# Mutations of a minibinder against an FCP1 homology domain-containing protein

The target was an FCP1 homology domain-containing protein from a marine metagenome.

Target sequence: MITFKEFKKLNKNDITIFCDMDGVLTNFLGGIARHLGKKEFEQGDIDKVLLTDAGTSKGWWLALDPLPDQKTLWKYISQYNIEILSACPSICRNDKAVMEGKKAWVKKHCKPSPSKVNIVQRRDKRKFAAPNHILIDDHIRNTKDFESAGGLGIVHKSAIKTIKELKGMISG

Starting binder sequence: HEFSDAQERELALYLIERRAADPAYVRRPRIDEDGRGQLVSGPPEVLAQSGQSSYEPLYDDDPEELDAELLAIYDELT

This is the structural model for those sequences.
Amino acid sequence: MITFKEFKKLNKNDITIFCDMDGVLTNFLGGIARHLGKKEFEQGDIDKVLLTDAGTSKGWWLALDPLPDQKTLWKYISQYNIEILSACPSICRNDKAVMEGKKAWVKKHCKPSPSKVNIVQRRDKRKFAAPNHILIDDHIRNTKDFESAGGLGIVHKSAIKTIKELKGMISG
Amino acid sequence: HEFSDAQERELALYLIERRAADPAYVRRPRIDEDGRGQLVSGPPEVLAQSGQSSYEPLYDDDPEELDAELLAIYDELT
Repeated sequence: MITFKEFKKLNKNDITIFCDMDGVLTNFLGGIARHLGKKEFEQGDIDKVLLTDAGTSKGWWLALDPLPDQKTLWKYISQYNIEILSACPSICRNDKAVMEGKKAWVKKHCKPSPSKVNIVQRRDKRKFAAPNHILIDDHIRNTKDFESAGGLGIVHKSAIKTIKELKGMISG
Repeated sequence: HEFSDAQERELALYLIERRAADPAYVRRPRIDEDGRGQLVSGPPEVLAQSGQSSYEPLYDDDPEELDAELLAIYDELT
């Protein structure tokens, strides 16, 4: 199968993969559902959790479960130079608590460790773009911004699908 | 303007409640067993989009607008 990304297949030793956390590695919406005690809720409910408990608590982020396919994804991508690239939501007013919680989560659940853990504002993810940089992110807006800035994006839906896309982009 | 943590929280809760009353703001994620959300309702333009997460973080494209809106609410209430 030919994709337009395959016309410029990347060398395995020259790439860096930037991996999102929420909705890619962490069960973020499951954490919201657990906090609220219900499986259906509004965006405003999420905003309130982020403003209050999640926005002020390292423990809230550390306590998130991995998604069921987190280990499958991490095992495959950790063969490359792998960095975390995750957003601290603007409504989370204690960004240090969020950052510490996310870093602790990575230390607990991502073996082997990534080479770097970058926790930034969502709009700044595109600053990490380069021709040999691949962003794995469940938000198409983030991958489109990254591509517009010169990088490559994968809109994450599952470990299996993301691994298939990566195999199509990378030689070796 | 610098708000205390308690003031900022109260102003932000007020902002969220006002936005929740706006029909254009409503998004309703439903959680599957894997924690992946799907929209079950929302504005038509959001429902038509593919590959987008079920949750859209508030003010993440313009964090300075959040600060400005909190100040505007403070001025309105005092």

All structures and outcomes described here came from computational prediction, and none was measured in the laboratory.

## Arg28Ile/Gly51Tyr

The Arg28Ile/Gly51Tyr variant was predicted to bind far worse than the starting design, the initial parent sequence. Arg28, on the binder's first strand, had formed a salt bridge with target Glu42, while loop residue Gly51 lay at the fringe of target Asp138 and Lys157. The variant could not be placed reliably on the target. Isoleucine cannot pair charges and tyrosine needs much more room than glycine, so either mutation may have contributed.

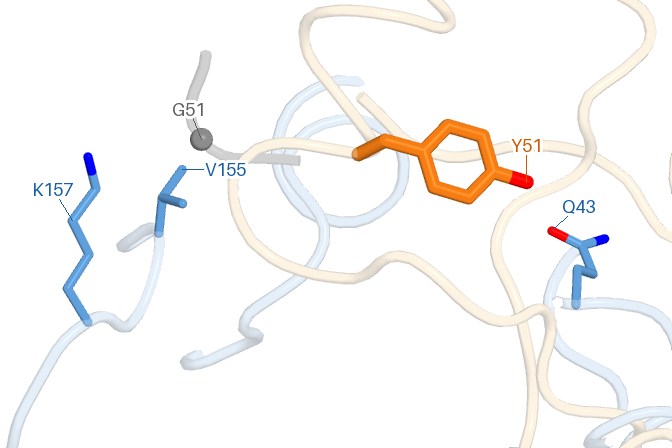
Gly51Tyr laid onto the parent's pose near target Gln43, Val155 and Lys157, with the old side chain gray, the new one orange and target residues blue. Throughout, dashed lines are the polar contacts of just the one model drawn; the text goes by what most predictions agree on, which may be fewer bonds.

## Tyr25Phe/Ser53Glu

Predicted binding was also far worse for Tyr25Phe/Ser53Glu. In the parent's loops, Tyr25 had rested against target Gln43 and hydrogen-bonded to target Asp47, and Ser53 had hydrogen-bonded to target His139. Phenylalanine lacks the hydroxyl needed for the Asp47 bond, and glutamate is longer than serine and charged. With the variant's pose uncertain, neither explanation could be confirmed.

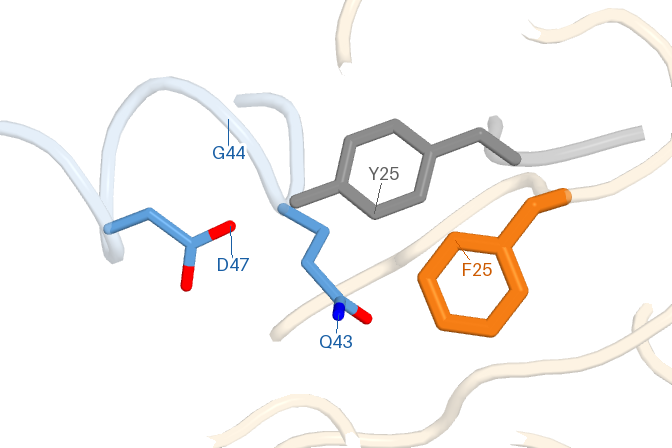
Tyr25Phe laid onto the parent's pose beside target Gln43, Gly44 and Asp47.

## Glu56Met/Pro63Tyr

Glu56Met/Pro63Tyr was predicted to bind worse than the parent sequence. Binder loop residue Glu56 had made a salt bridge with target Arg141 and a backbone hydrogen bond to target Gln43. Pro63, in the binder's third helix, had lain against target Arg123. No dependable pose emerged, and the loss of charge could not be separated from the replacement of proline.

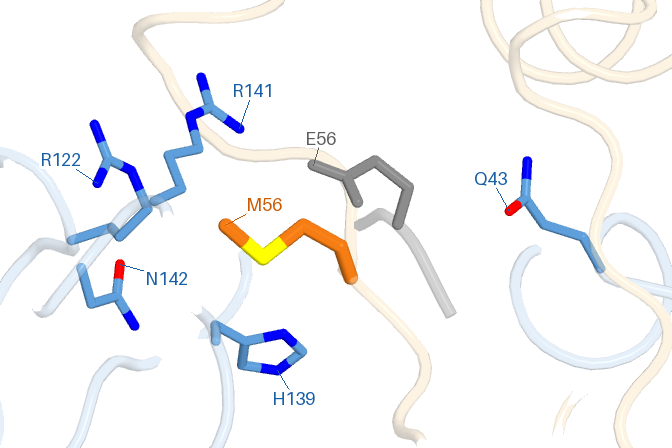
Glu56Met with target Gln43, Arg122, His139 and Arg141.

## Pro63His

On its own, Pro63His gave a variant predicted to bind worse. Its placement was again uncertain, leaving open whether histidine preserved the contact with target Arg123. Both aromatic replacements at this position occurred in poorer variants, suggesting that the compact proline fitted better or helped shape the start of the helix.

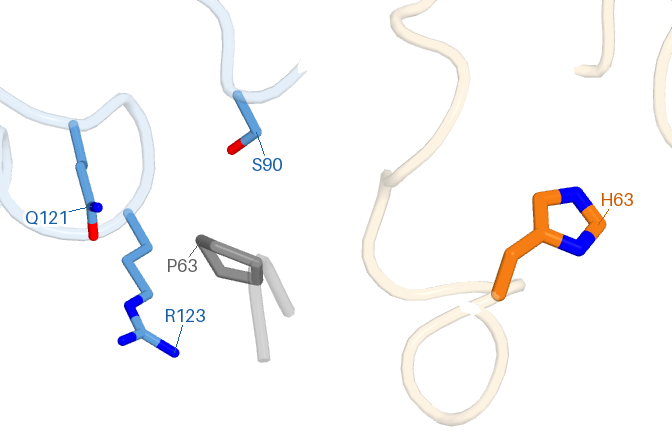
Pro63His laid onto the parent's pose near target Ser90, Gln121 and Arg123.

## Asp34Ala/Glu64Tyr

The Asp34Ala/Glu64Tyr pair was predicted to bind far worse. Binder loop residue Asp34 had only grazed target Pro68, whereas Glu64 in the third helix had formed a salt bridge with target Arg123. Losing that charge pair was a plausible cause, but the variant had no well-defined pose and Asp34 may also have supported its loop. The starting design remained the parent.

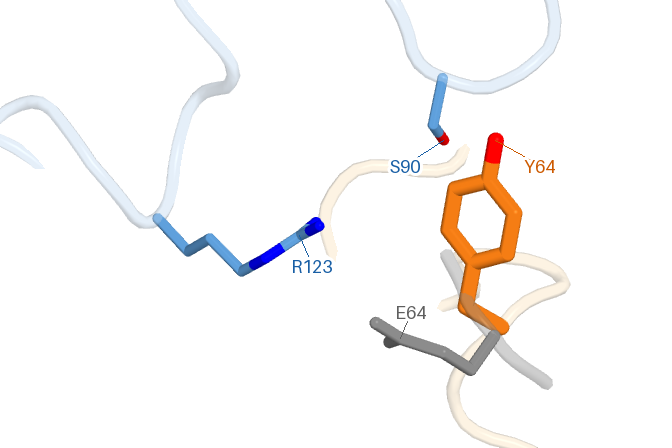
Glu64Tyr next to target Ser90 and Arg123.

## Glu8Phe

Glu8Phe was predicted to bind better and became the parent sequence. Glu8, in the binder's first helix, had contacted target Arg93 and formed a salt bridge with it. Phenylalanine still lay against Arg93 and also reached target Leu51, probably because a flat, nonpolar ring suited both the leucine and the arginine's long side chain.

Target Arg93 gained a salt bridge with binder Asp5 and a hydrogen bond to the backbone of binder Phe3, while losing contact with binder Leu66 and Asp67. Binder Ile16 also reached target Ile91.

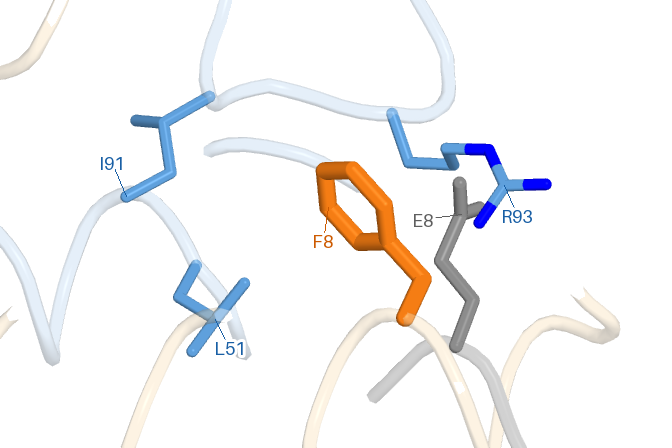
Glu8Phe with target Leu51, Ile91 and Arg93.

## Phe8Trp

Enlarging the ring through Phe8Trp produced a variant predicted to bind worse. Tryptophan retained target Leu51 and Arg93 and added Ile91. Elsewhere, binder Asp60 exchanged salt bridges with target Arg122 and Arg141 for hydrogen bonds to target Ser90. The larger ring may have shifted the binder, although its local contacts did not explain the decline. Phe8 was kept.

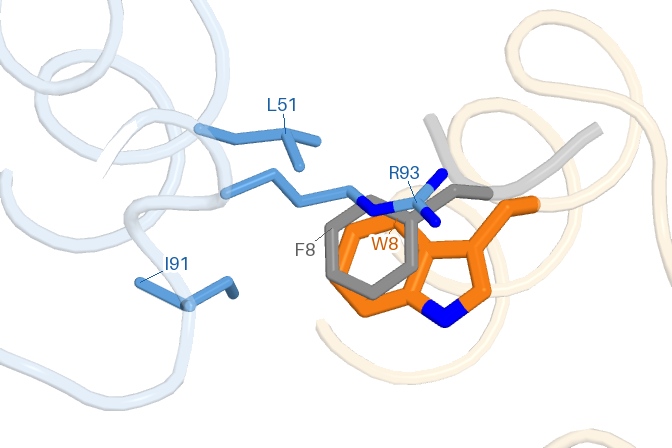
Phe8Trp with target Leu51, Ile91 and Arg93.

## Ala12Leu

With Ala12Leu, the binder was predicted to bind far worse. Both alanine and leucine contacted target Leu51 from the first helix, but neighboring interactions suffered. Binder Phe8 lost target Leu51, binder Leu13 lost target Lys48, and the Phe3 backbone lost its hydrogen bond to target Arg93. The space probably accommodated only a small side chain, with leucine wedging the helix away.

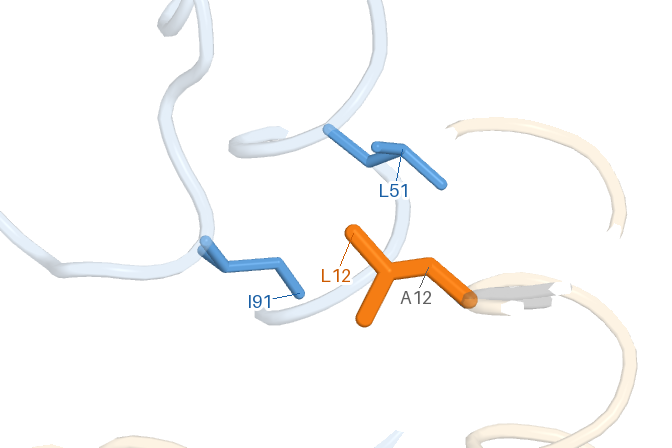
Ala12Leu beside target Leu51 and Ile91.

## Pro29Phe

Pro29Phe was predicted to bind better and was carried forward alongside Phe8. In the binder's first strand, Pro29 had contacted target Phe41 and Glu42 and shared a backbone hydrogen bond with Phe41. Phenylalanine preserved these interactions and extended to target Leu29, Gln43 and Ile46. It apparently covered a largely nonpolar surface beyond proline's reach. That seemed to outweigh losing the contact between binder Val40 and target Glu40 and the salt bridge between binder Asp60 and target Arg122.

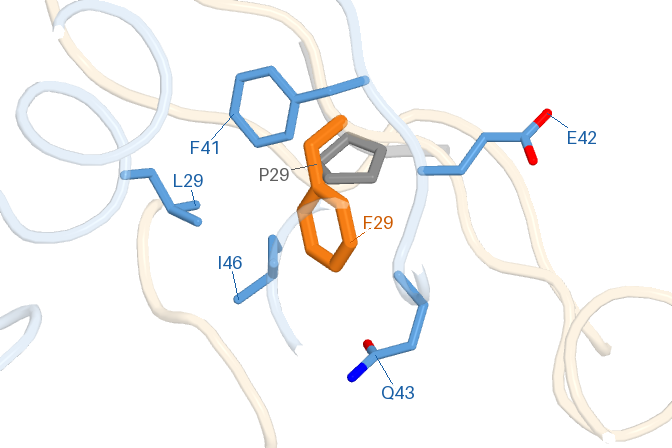
Pro29Phe among target Leu29, Phe41, Glu42, Gln43 and Ile46.

## Asp5Val

Asp5Val was predicted to bind about as well as the parent sequence and was not adopted. Asp5, early in the first helix, had formed a salt bridge with target Arg93, which valine only brushed. The bridge appeared dispensable, perhaps because water competes effectively for exposed charges.

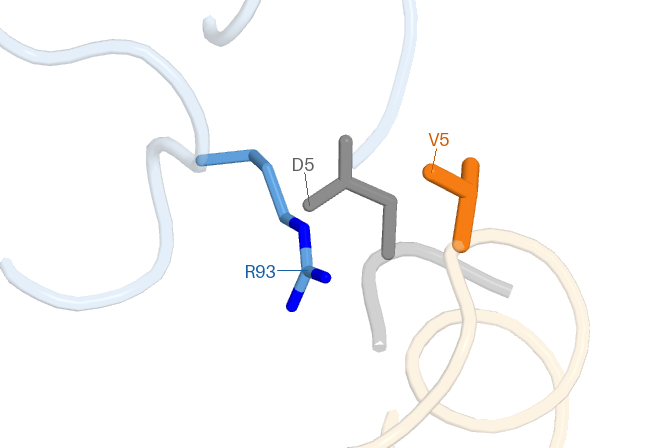
Asp5Val near target Arg93.

## Phe8Ser/Ile16Lys

The double mutation Phe8Ser/Ile16Lys was predicted to bind far worse. In the first helix, serine scarcely reached target Leu51 and Arg93, which Phe8 had covered. Ile16 had sat against target Gly44, Asp47, Lys48 and Ile91, but lysine made no consistent contact. Binder Arg9 and Ala12 also lost target Leu51, and binder Glu17 lost its salt bridge with target Lys48. Making this helix face polar probably loosened it, though each mutation's share was unknown.

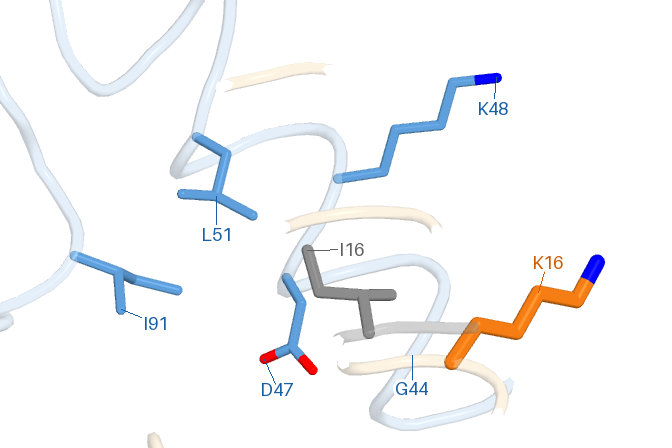
Ile16Lys with target Gly44, Asp47, Lys48, Leu51 and Ile91.

## Leu66Val

Shortening a side chain in the third helix, Leu66Val, left the binder predicted to bind worse. Leucine had rested on target Ser90, whereas valine had no persistent partner. Binder Tyr59 gained contact with Ser90, evidently without compensating. Valine's shorter reach and lower helix propensity were both possible causes.

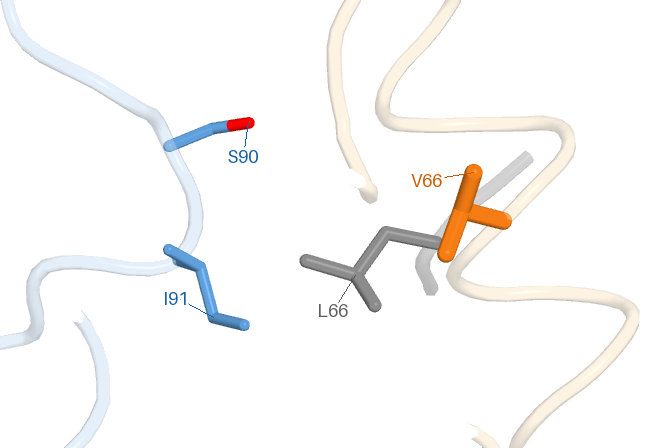
Leu66Val beside target Ser90 and Ile91.

## Ser54Asn

Predicted binding was essentially unchanged by Ser54Asn, and serine was retained. Neither residue engaged the target consistently from this binder loop position, so exchanging one small polar side chain for another probably had little to disturb.

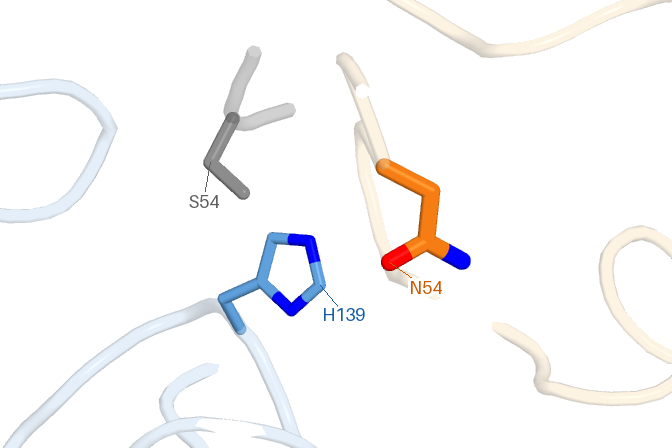
Ser54Asn near target His139, with the old binder laid onto the new pose.

## Ile16Thr/Arg28Phe

Ile16Thr/Arg28Phe was predicted to bind worse than the parent sequence. Threonine kept the first helix's contact with target Asp47 but gave up Gly44, Lys48 and Ile91. On the first strand, phenylalanine lay against target Glu42, as Arg28 had, but offered no complementary charge. Binder Arg9 lost target Leu51, and binder Leu66 lost target Ser90. Together with the Ile16Lys variant, this suggested a preference for nonpolar bulk at position 16, although neither variant isolated it.

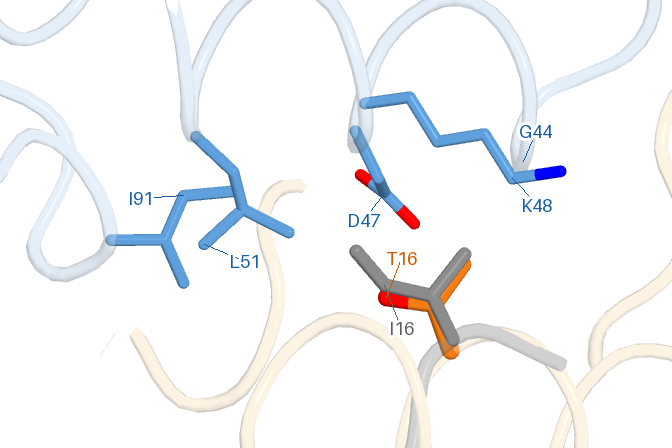
Ile16Thr with target Gly44, Asp47, Lys48, Leu51 and Ile91.

## Pro57Gly/Asp61Leu

Pro57Gly/Asp61Leu was predicted to bind better and became the parent sequence. Both mutations lay in the loop preceding the binder's third helix. Pro57 had made no lasting contact, and glycine only skimmed target Gln43 and Asp47. Asp61 had formed salt bridges with target Arg122 and Arg141, whereas Leu61 hydrogen-bonded through its backbone to target Ser90.

Between the mutated sites, binder Leu58 gained packing and a backbone hydrogen bond with target Asp47, and binder Tyr59 gained a hydrogen bond to target Asp22. Binder Asp62 lost its salt bridge with target Arg123 but paired with Arg122 and Arg141 in the new pose. The benefit probably came from a reseated loop, perhaps helped by glycine's flexibility, but neither mutation could be credited alone.

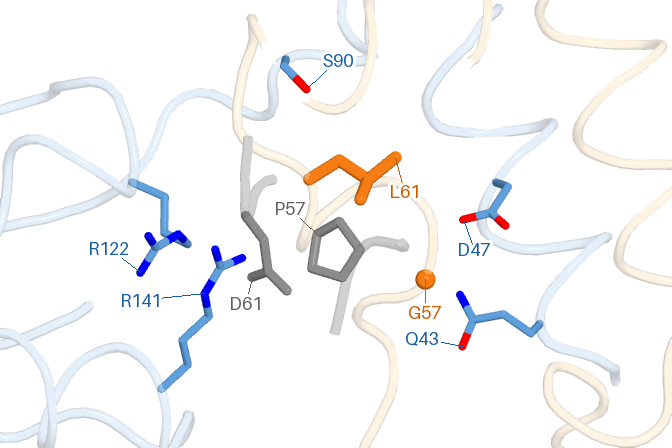
Pro57Gly and Asp61Leu with target Gln43, Asp47, Ser90, Arg122 and Arg141.

## Tyr59Gln

The Tyr59Gln variant was predicted to bind much like the parent sequence and was not kept. In the same loop, tyrosine had hydrogen-bonded to target Asp22 and contacted target Phe28, Leu50 and Pro89. Glutamine retained Leu50 and hydrogen-bonded to target Gln43 instead. Binder Arg9 regained target Leu51 and the Leu58 backbone bonded to target Ser90, while binder Asp60 lost a hydrogen bond to target His139. These gains and losses may have balanced.

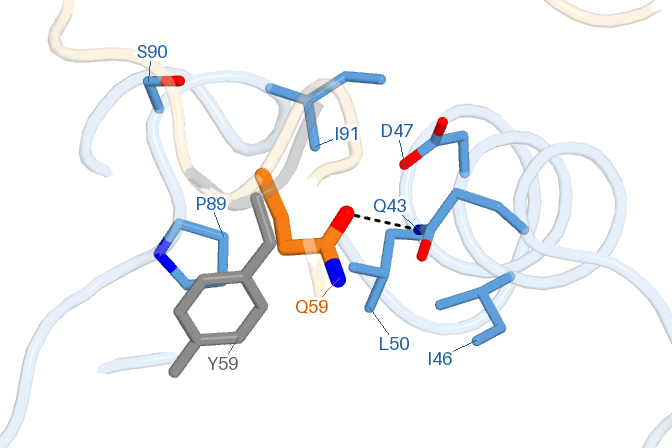
Tyr59Gln with target Gln43, Leu50, Pro89 and Ser90.

## Final design and target preferences

The best design carried Glu8Phe/Pro29Phe/Pro57Gly/Asp61Leu. It was predicted to bind far better than the starting design, and its interface was modelled with confidence.

Final binder sequence: HEFSDAQFRELALYLIERRAADPAYVRRFRIDEDGRGQLVSGPPEVLAQSGQSSYEGLYDLDPEELDAELLAIYDELT

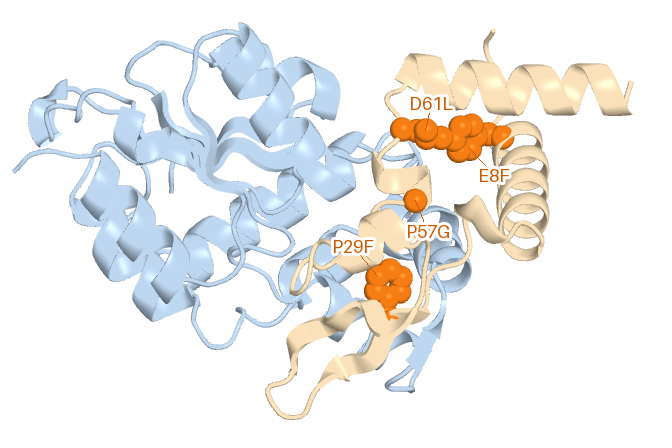
The final complex, with the target pale blue, the binder pale orange and side chains differing from the start shown as orange spheres.

The predictions favored a closely fitted nonpolar face on the binder's first helix, against target Leu51, Ile91 and Arg93 and the nearby Gly44, Asp47 and Lys48. This meant phenylalanine at position 8, a small alanine at 12 and probably isoleucine at 16. On the first strand, they favored Phe29 against target Phe41 and Ile46, flanked by backbone hydrogen bonds from binder residues 27 and 31 to target Gln43 and Lys39. Arg28, which paired with target Glu42, was replaced only in poorer double variants.

Around target Ser90, the preferred arrangement combined Gly57 with Leu61 and kept Pro63 and Leu66. Acidic binder residues Asp62, Glu64 and Glu65 faced the basic patch of target Arg122, Arg123 and Arg141. Positions 5, 54 and 59 tolerated the substitutions tried.

The predictions disfavored oversized side chains at 8 and 12, a more polar first-helix face, histidine at 63 and a shorter side chain at 66. Individual salt bridges could be given up, particularly when packing or backbone hydrogen bonds took their place.